Designing an antibody Fv against a PCRF domain-containing protein

The target is a PCRF domain-containing protein from Chloroflexota: MSSDDMLDQVQHYRSIVATYEQLRQEINKLLMKYGGGTENMPAEDLQRYRKLAHERDEIASEMRWLEQQLLDDDNEV

The starting Fv, with heavy (H:) and light (L:) chains each numbered sequentially: VH: EVQLLESGGGLVQPGGSLRLTCATSGFTFSRYAMSWVRQAPGKGLEWVSSYGPPPGSTYYADSVKGRFTISRDNSKSTLSLHMNSLRAEDSALYFCAKDLQYSPLNQSFDSWGQGTLVTVSS VL: DIQMTQSPSTLSASVGDRVTITCRASQSISNSLAWYQQKPGKAPKLLIYTASKLQSGVPSRFSGSGSGTEFTLTISSLQPDDFATYYCQHGRFYTFTFGQGTKVEIK

All structures and binding effects described here are inferred by computation, not observed in experiments.

Variant 1. What happens when two loop prolines are replaced together, by H:P54M and H:P104V? Prediction: affinity is about unchanged, and the starting Fv remains the working design. In CDR-H2, H:Pro54 rests against target Trp65, while the longer methionine also reaches Ser61 and Glu62. In CDR-H3, H:Pro104 fits against target Ile16, Thr19 and Ile59, which valine only grazes. A gain at one site may offset a loss at the other.

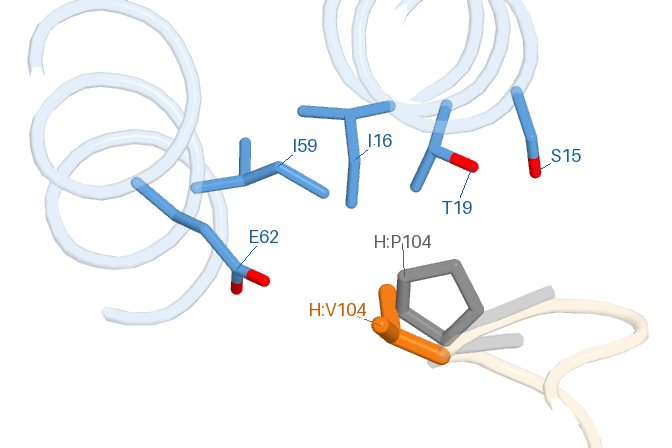
H:P104V near target Ile16, Thr19 and Ile59, with the old side chain gray, the new one orange and target residues blue. Here and below, any dashes link polar atoms that lie close in one sampled model; the text follows the consensus of the predictions, so the two can differ.

Variant 2. How does the complex respond to H:R31N in CDR-H1? Prediction: the modelled interface deteriorates sharply. H:Arg31 only brushes target Met1, Asp5 and Gln9, yet the asparagine variant cannot be placed reliably. Losing a positive charge near target Asp5 may matter, but such light contacts do not explain so large an effect.

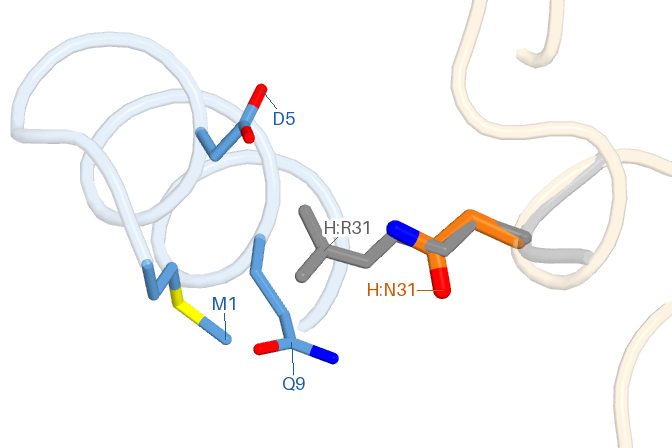
H:R31N overlaid on the earlier pose, beside target Met1, Asp5 and Gln9.

Variant 3. What if H:P104V is paired with its neighbour H:S103D? Prediction: this variant is inferior by the score. H:Ser103 lies at the edge of contact with target Ser15 and Thr19, next to the closely fitted H:Pro104. With both replaced, no dependable binding arrangement emerges, and the two effects cannot be separated.

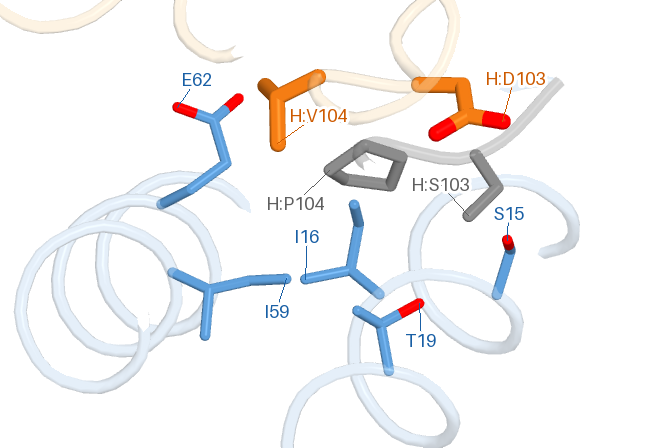
H:S103D and H:P104V with target Ser15, Ile16, Thr19 and Ile59.

Variant 4. And H:P54M on its own? Prediction: affinity is higher, and this becomes the working design. Methionine again spans target Ser61, Glu62 and Trp65, where proline meets only the tryptophan, so its flexible chain probably covers the helix surface better. Elsewhere, H:Arg31 settles against target Gln9 and H:Tyr102 engages target Asp8 and His12, although some contacts go, including the hydrogen bond from H:Ser57 to target Glu58. In hindsight, H:P104V seems to cancel this benefit in variant 1.

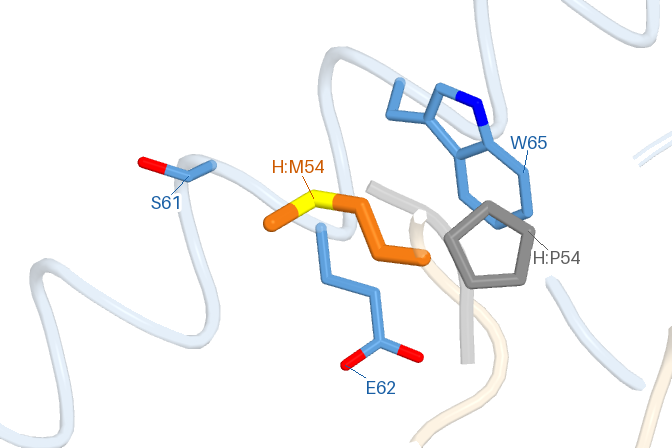
H:P54M with target Ser61, Glu62 and Trp65.

Variant 5. What follows from adding a methyl group with H:S30T and removing a hydroxyl with L:Y94F? Prediction: the pair greatly destabilizes the complex. Neither residue at H:30 makes lasting contact with the target. In CDR-L3, H-bonding joins L:Tyr94 to target Glu62, whereas phenylalanine has no donor for the carboxylate and disengages. That loss is the likelier cause, though it is not isolated, and CDR-H3 also loses hydrogen bonds to target Asp8 and Thr19.

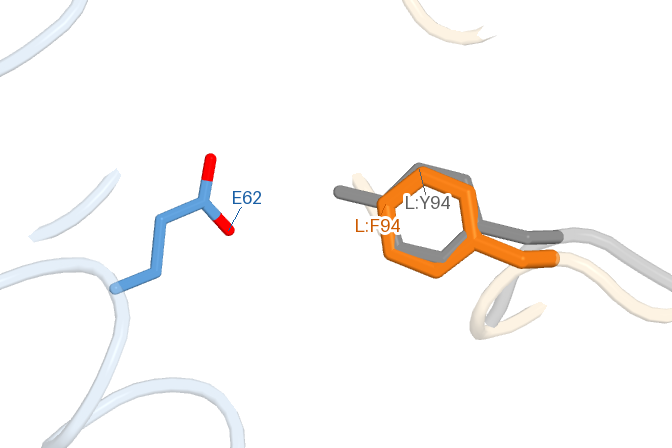
L:Y94F with target Glu62.

Variant 6. How does a small side chain fare in CDR-H2, with H:M54A? Prediction: affinity is far lower. H:Met54 lies across target Ser61, Glu62 and Trp65, and with alanine the Fv's position becomes uncertain. A lone methyl group presumably offers neither methionine's reach nor proline's rigidity.

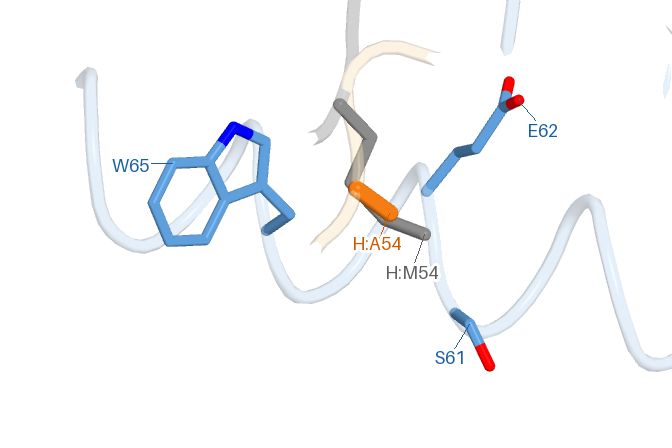
H:M54A with target Ser61, Glu62 and Trp65.

Variant 7. What does a polar ring do in CDR-L3, with L:F93H? Prediction: the substitution diminishes binding. L:Phe93 leans on target Leu23, Glu55 and Glu58. Histidine exchanges Leu23 for Ile59 on the target and adds a hydrogen bond to Glu58, while CDR-H3 contacts rearrange. The new bond may not repay the cost of withdrawing a polar ring from water.

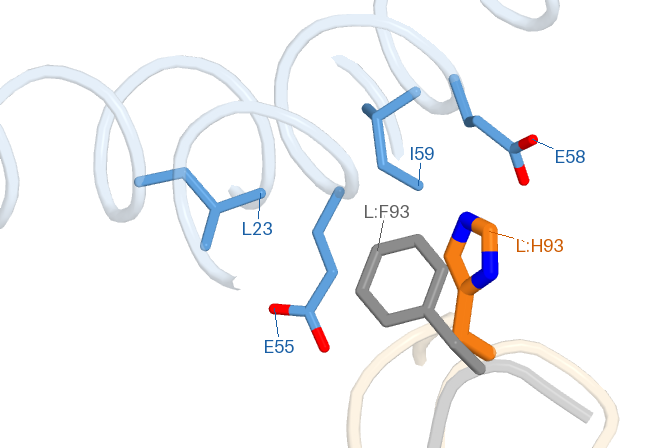
L:F93H with target Leu23, Glu55, Glu58 and Ile59.

Variant 8. Suppose the adjacent charge gives way to a hydrocarbon, with L:R92L: what then? Prediction: by the score, the variant is far inferior. L:Arg92 forms a salt bridge with target Glu55, despite sitting near the like-charged target Lys51. The leucine variant has no well-defined placement, suggesting that the bridge matters more than any relief from repulsion.

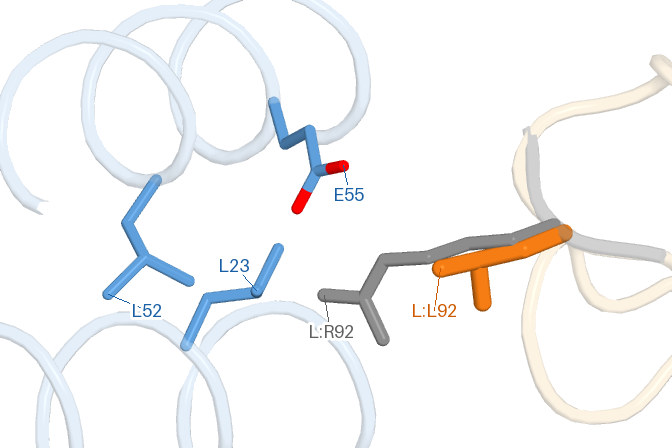
L:R92L overlaid on the earlier pose, beside target Leu23, Leu52 and Glu55.

Variant 9. What comes of combining H:S103D with L:F93I? Prediction: the modelled interface improves, and both substitutions join H:P54M in the working design. H:Ser103 hydrogen-bonds to target Thr19, while aspartate merely skims target Ser15. L:Ile93 keeps the contact with target Glu55 and trades Leu23 and Glu58 for Ile59, a natural partner for a branched hydrocarbon. Meanwhile L:Arg92 gains a salt bridge to target Glu26, L:Tyr94 presses against target Glu62, and H:Tyr102 gains a backbone hydrogen bond to target Ser15. The benefit may come through these neighbours, and neither substitution can be credited alone.

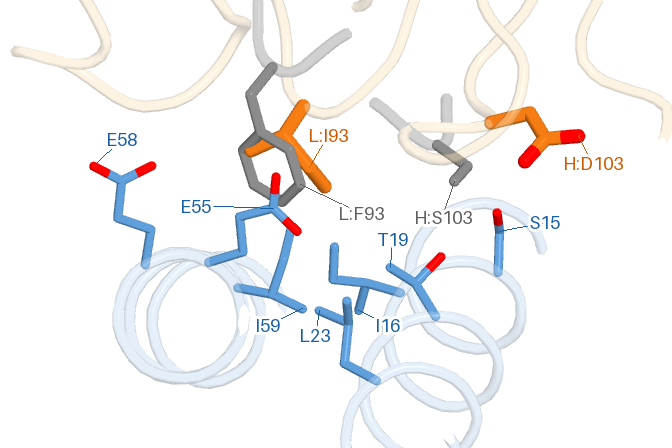
H:S103D and L:F93I with target Ser15, Thr19, Leu23, Glu55 and Ile59.

Variant 10. What is the effect of shortening two side chains, with H:Y59S and H:L105V? Prediction: binding is greatly diminished. In CDR-H2, H:Tyr59 both lies against target Glu58 and hydrogen-bonds to it, while serine holds no contact. In CDR-H3, H:Leu105 covers target Thr19 and Gln22, which valine scarcely reaches. Both replacements appear too short, though their shares of the loss are unknown.

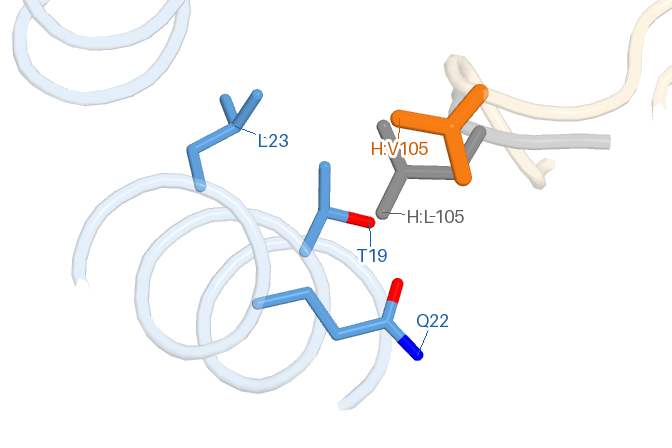
H:L105V with target Thr19, Gln22 and Leu23.

Variant 11. How about a long, charged side chain, with H:L105K? Prediction: the complex is strongly destabilized. Leucine offers target Thr19 and Gln22 a nonpolar surface, and the lysine variant finds no convincing fit. Although target Glu26 is nearby, partly burying a charge here may be too costly.

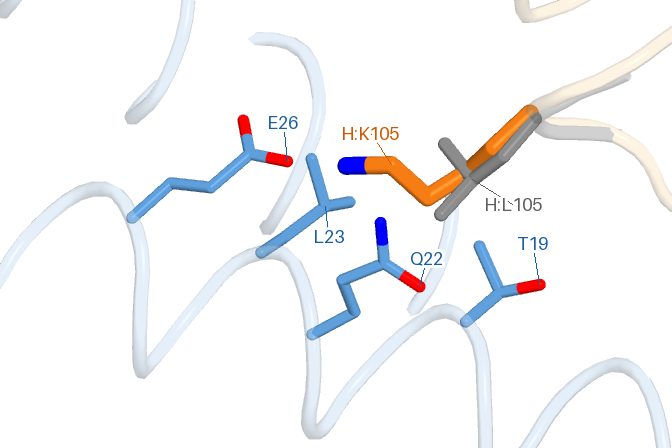
H:L105K overlaid on the earlier pose, beside target Thr19, Gln22, Leu23 and Glu26.

Variant 12. Where do H:P53Y and H:L105T together lead? Prediction: affinity is lower. H:Pro53 meets only target Trp65, whereas tyrosine adds His12, Leu66 and Glu62, hydrogen-bonding to the last. However, H:Thr105 keeps target Thr19 but loses Gln22, and the bridge from L:Arg92 to target Glu26 breaks. These losses may outweigh the new contacts, or the tyrosine may itself strain the loop.

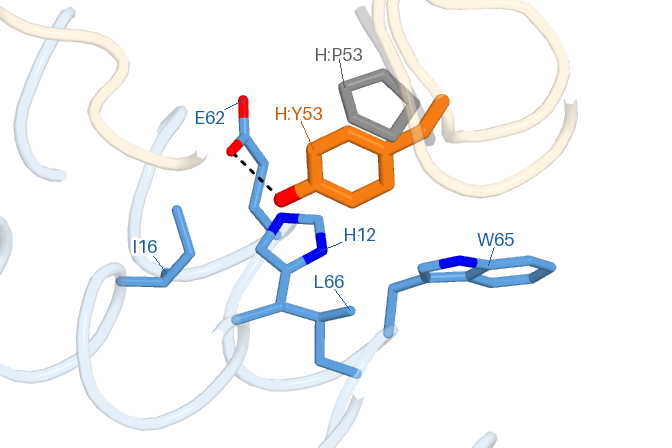
H:P53Y with target His12, Glu62, Trp65 and Leu66.

Variant 13. What should we expect from H:R31G with H:Y102S? Prediction: the modelled interface deteriorates severely. In the working design, H:Arg31 touches target Gln9, and H:Tyr102 rests on target His12 with a backbone hydrogen bond to Ser15. The variant cannot be positioned with confidence. Serine could in principle keep a backbone bond, so lost side-chain packing or looser loops are likelier causes.

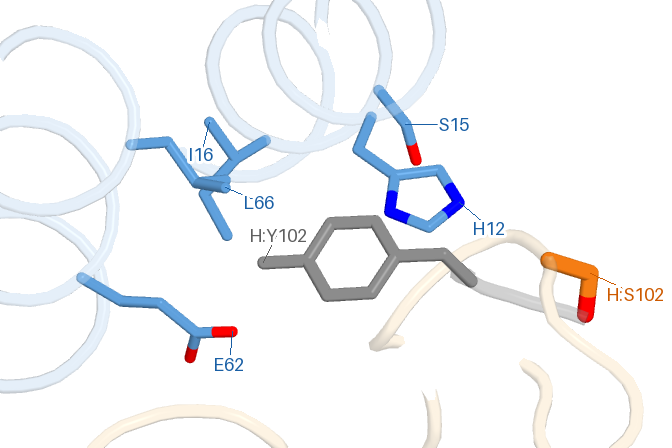
H:Y102S overlaid on the earlier pose, beside target His12, Ser15 and Ile16.

Variant 14. How do the polar substitutions H:Y59N and L:I93H perform? Prediction: they are far inferior by the score. They remove the tyrosine that holds target Glu58 and the isoleucine against target Glu55 and Ile59, leaving the binding geometry unresolved. Histidine at L:93 is also unfavorable in variant 7, but either change could contribute here.

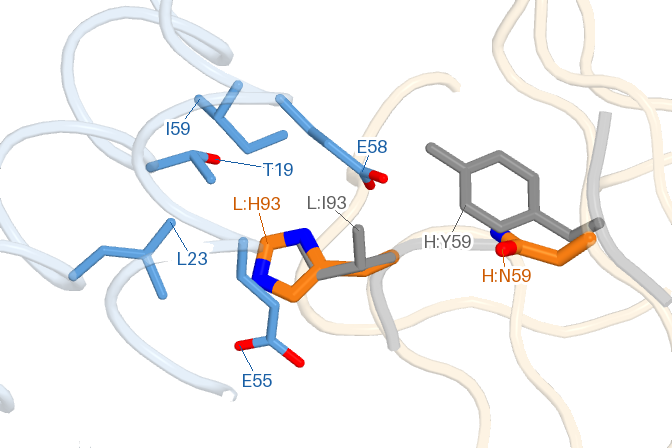
H:Y59N and L:I93H overlaid on the earlier pose, beside target Glu55, Glu58 and Ile59.

Variant 15. What does an aromatic ring bring to CDR-H2, with H:M54F? Prediction: affinity is much lower. Methionine's fit over target Ser61, Glu62 and Trp65 gives way to an unreliable model of the complex. Since alanine also fares badly, the site seems to favor length with flexibility, which a rigid ring lacks.

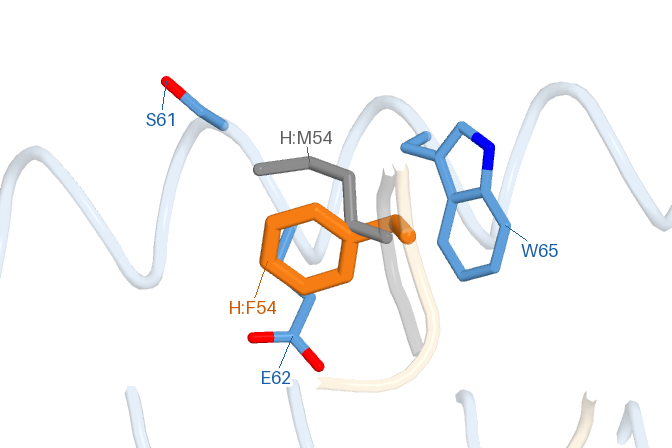
H:M54F overlaid on the earlier pose, beside target Ser61, Glu62 and Trp65.

Variant 16. What does H:P104V do as a single substitution? Prediction: it greatly destabilizes the complex. Proline's packing against target Ile16, Thr19 and Ile59 vanishes, valine finds no steady partner, and the Fv shifts. Neighbouring contacts with target Ser15, Gln22 and Glu26 go too. Proline probably both fills this patch and shapes CDR-H3, consistent with variants 1 and 3.

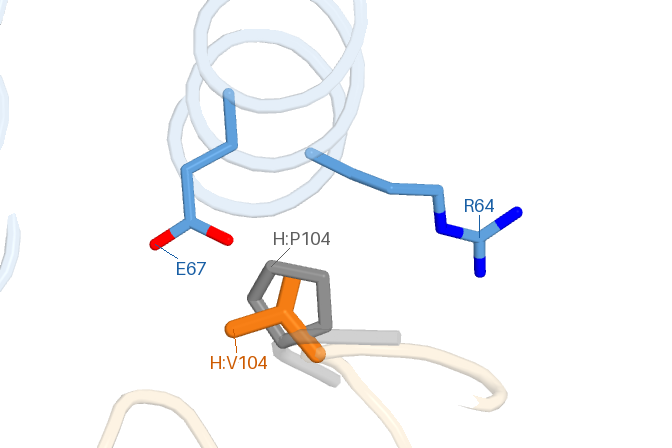
H:P104V with the old binder overlaid on the new pose, beside target Arg64 and Glu67.

The best design overall is variant 9, carrying H:P54M, H:S103D and L:F93I: VH: EVQLLESGGGLVQPGGSLRLTCATSGFTFSRYAMSWVRQAPGKGLEWVSSYGPMPGSTYYADSVKGRFTISRDNSKSTLSLHMNSLRAEDSALYFCAKDLQYDPLNQSFDSWGQGTLVTVSS VL: DIQMTQSPSTLSASVGDRVTITCRASQSISNSLAWYQQKPGKAPKLLIYTASKLQSGVPSRFSGSGSGTEFTLTISSLQPDDFATYYCQHGRIYTFTFGQGTKVEIK

Its predicted affinity is far higher than that of the starting Fv, and its interface is modelled with moderate confidence.

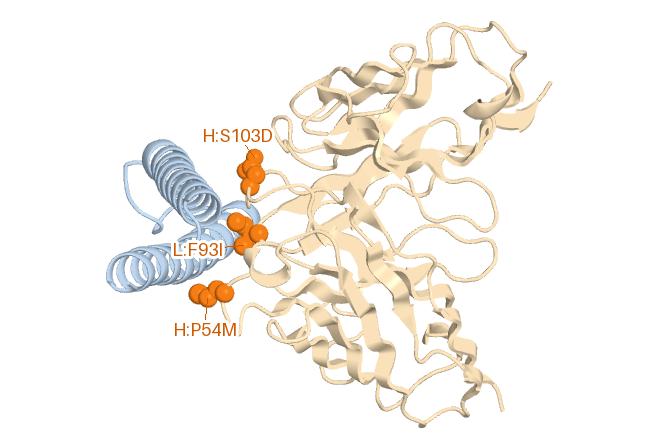
The final complex, with the target pale blue, the binder pale orange and the side chains changed by H:P54M, H:S103D and L:F93I as orange spheres.

What, then, does this target want from a binder? The predictions favor well-fitted nonpolar side chains on its helices: flexible methionine at H:54 over target Ser61, Glu62 and Trp65, proline at H:104 against target Ile16, Thr19 and Ile59, and leucine at H:105 on target Thr19 and Gln22. Isoleucine at L:93 and aspartate at H:103 are supported only as a pair.

They also favor polar partners for the target's glutamates: L:Arg92 for Glu26 and Glu55, H:Tyr59 for Glu58, and L:Tyr94 for Glu62. H:Arg31 and H:Tyr102 are worth keeping against target Gln9 and His12, although the evidence for all three tyrosines comes from paired substitutions.

The predictions argue against alanine or phenylalanine at H:54, valine at H:104, lysine and probably shorter residues at H:105, histidine at L:93, and giving up either arginine. A new contact counts for little here if it disturbs those already in place.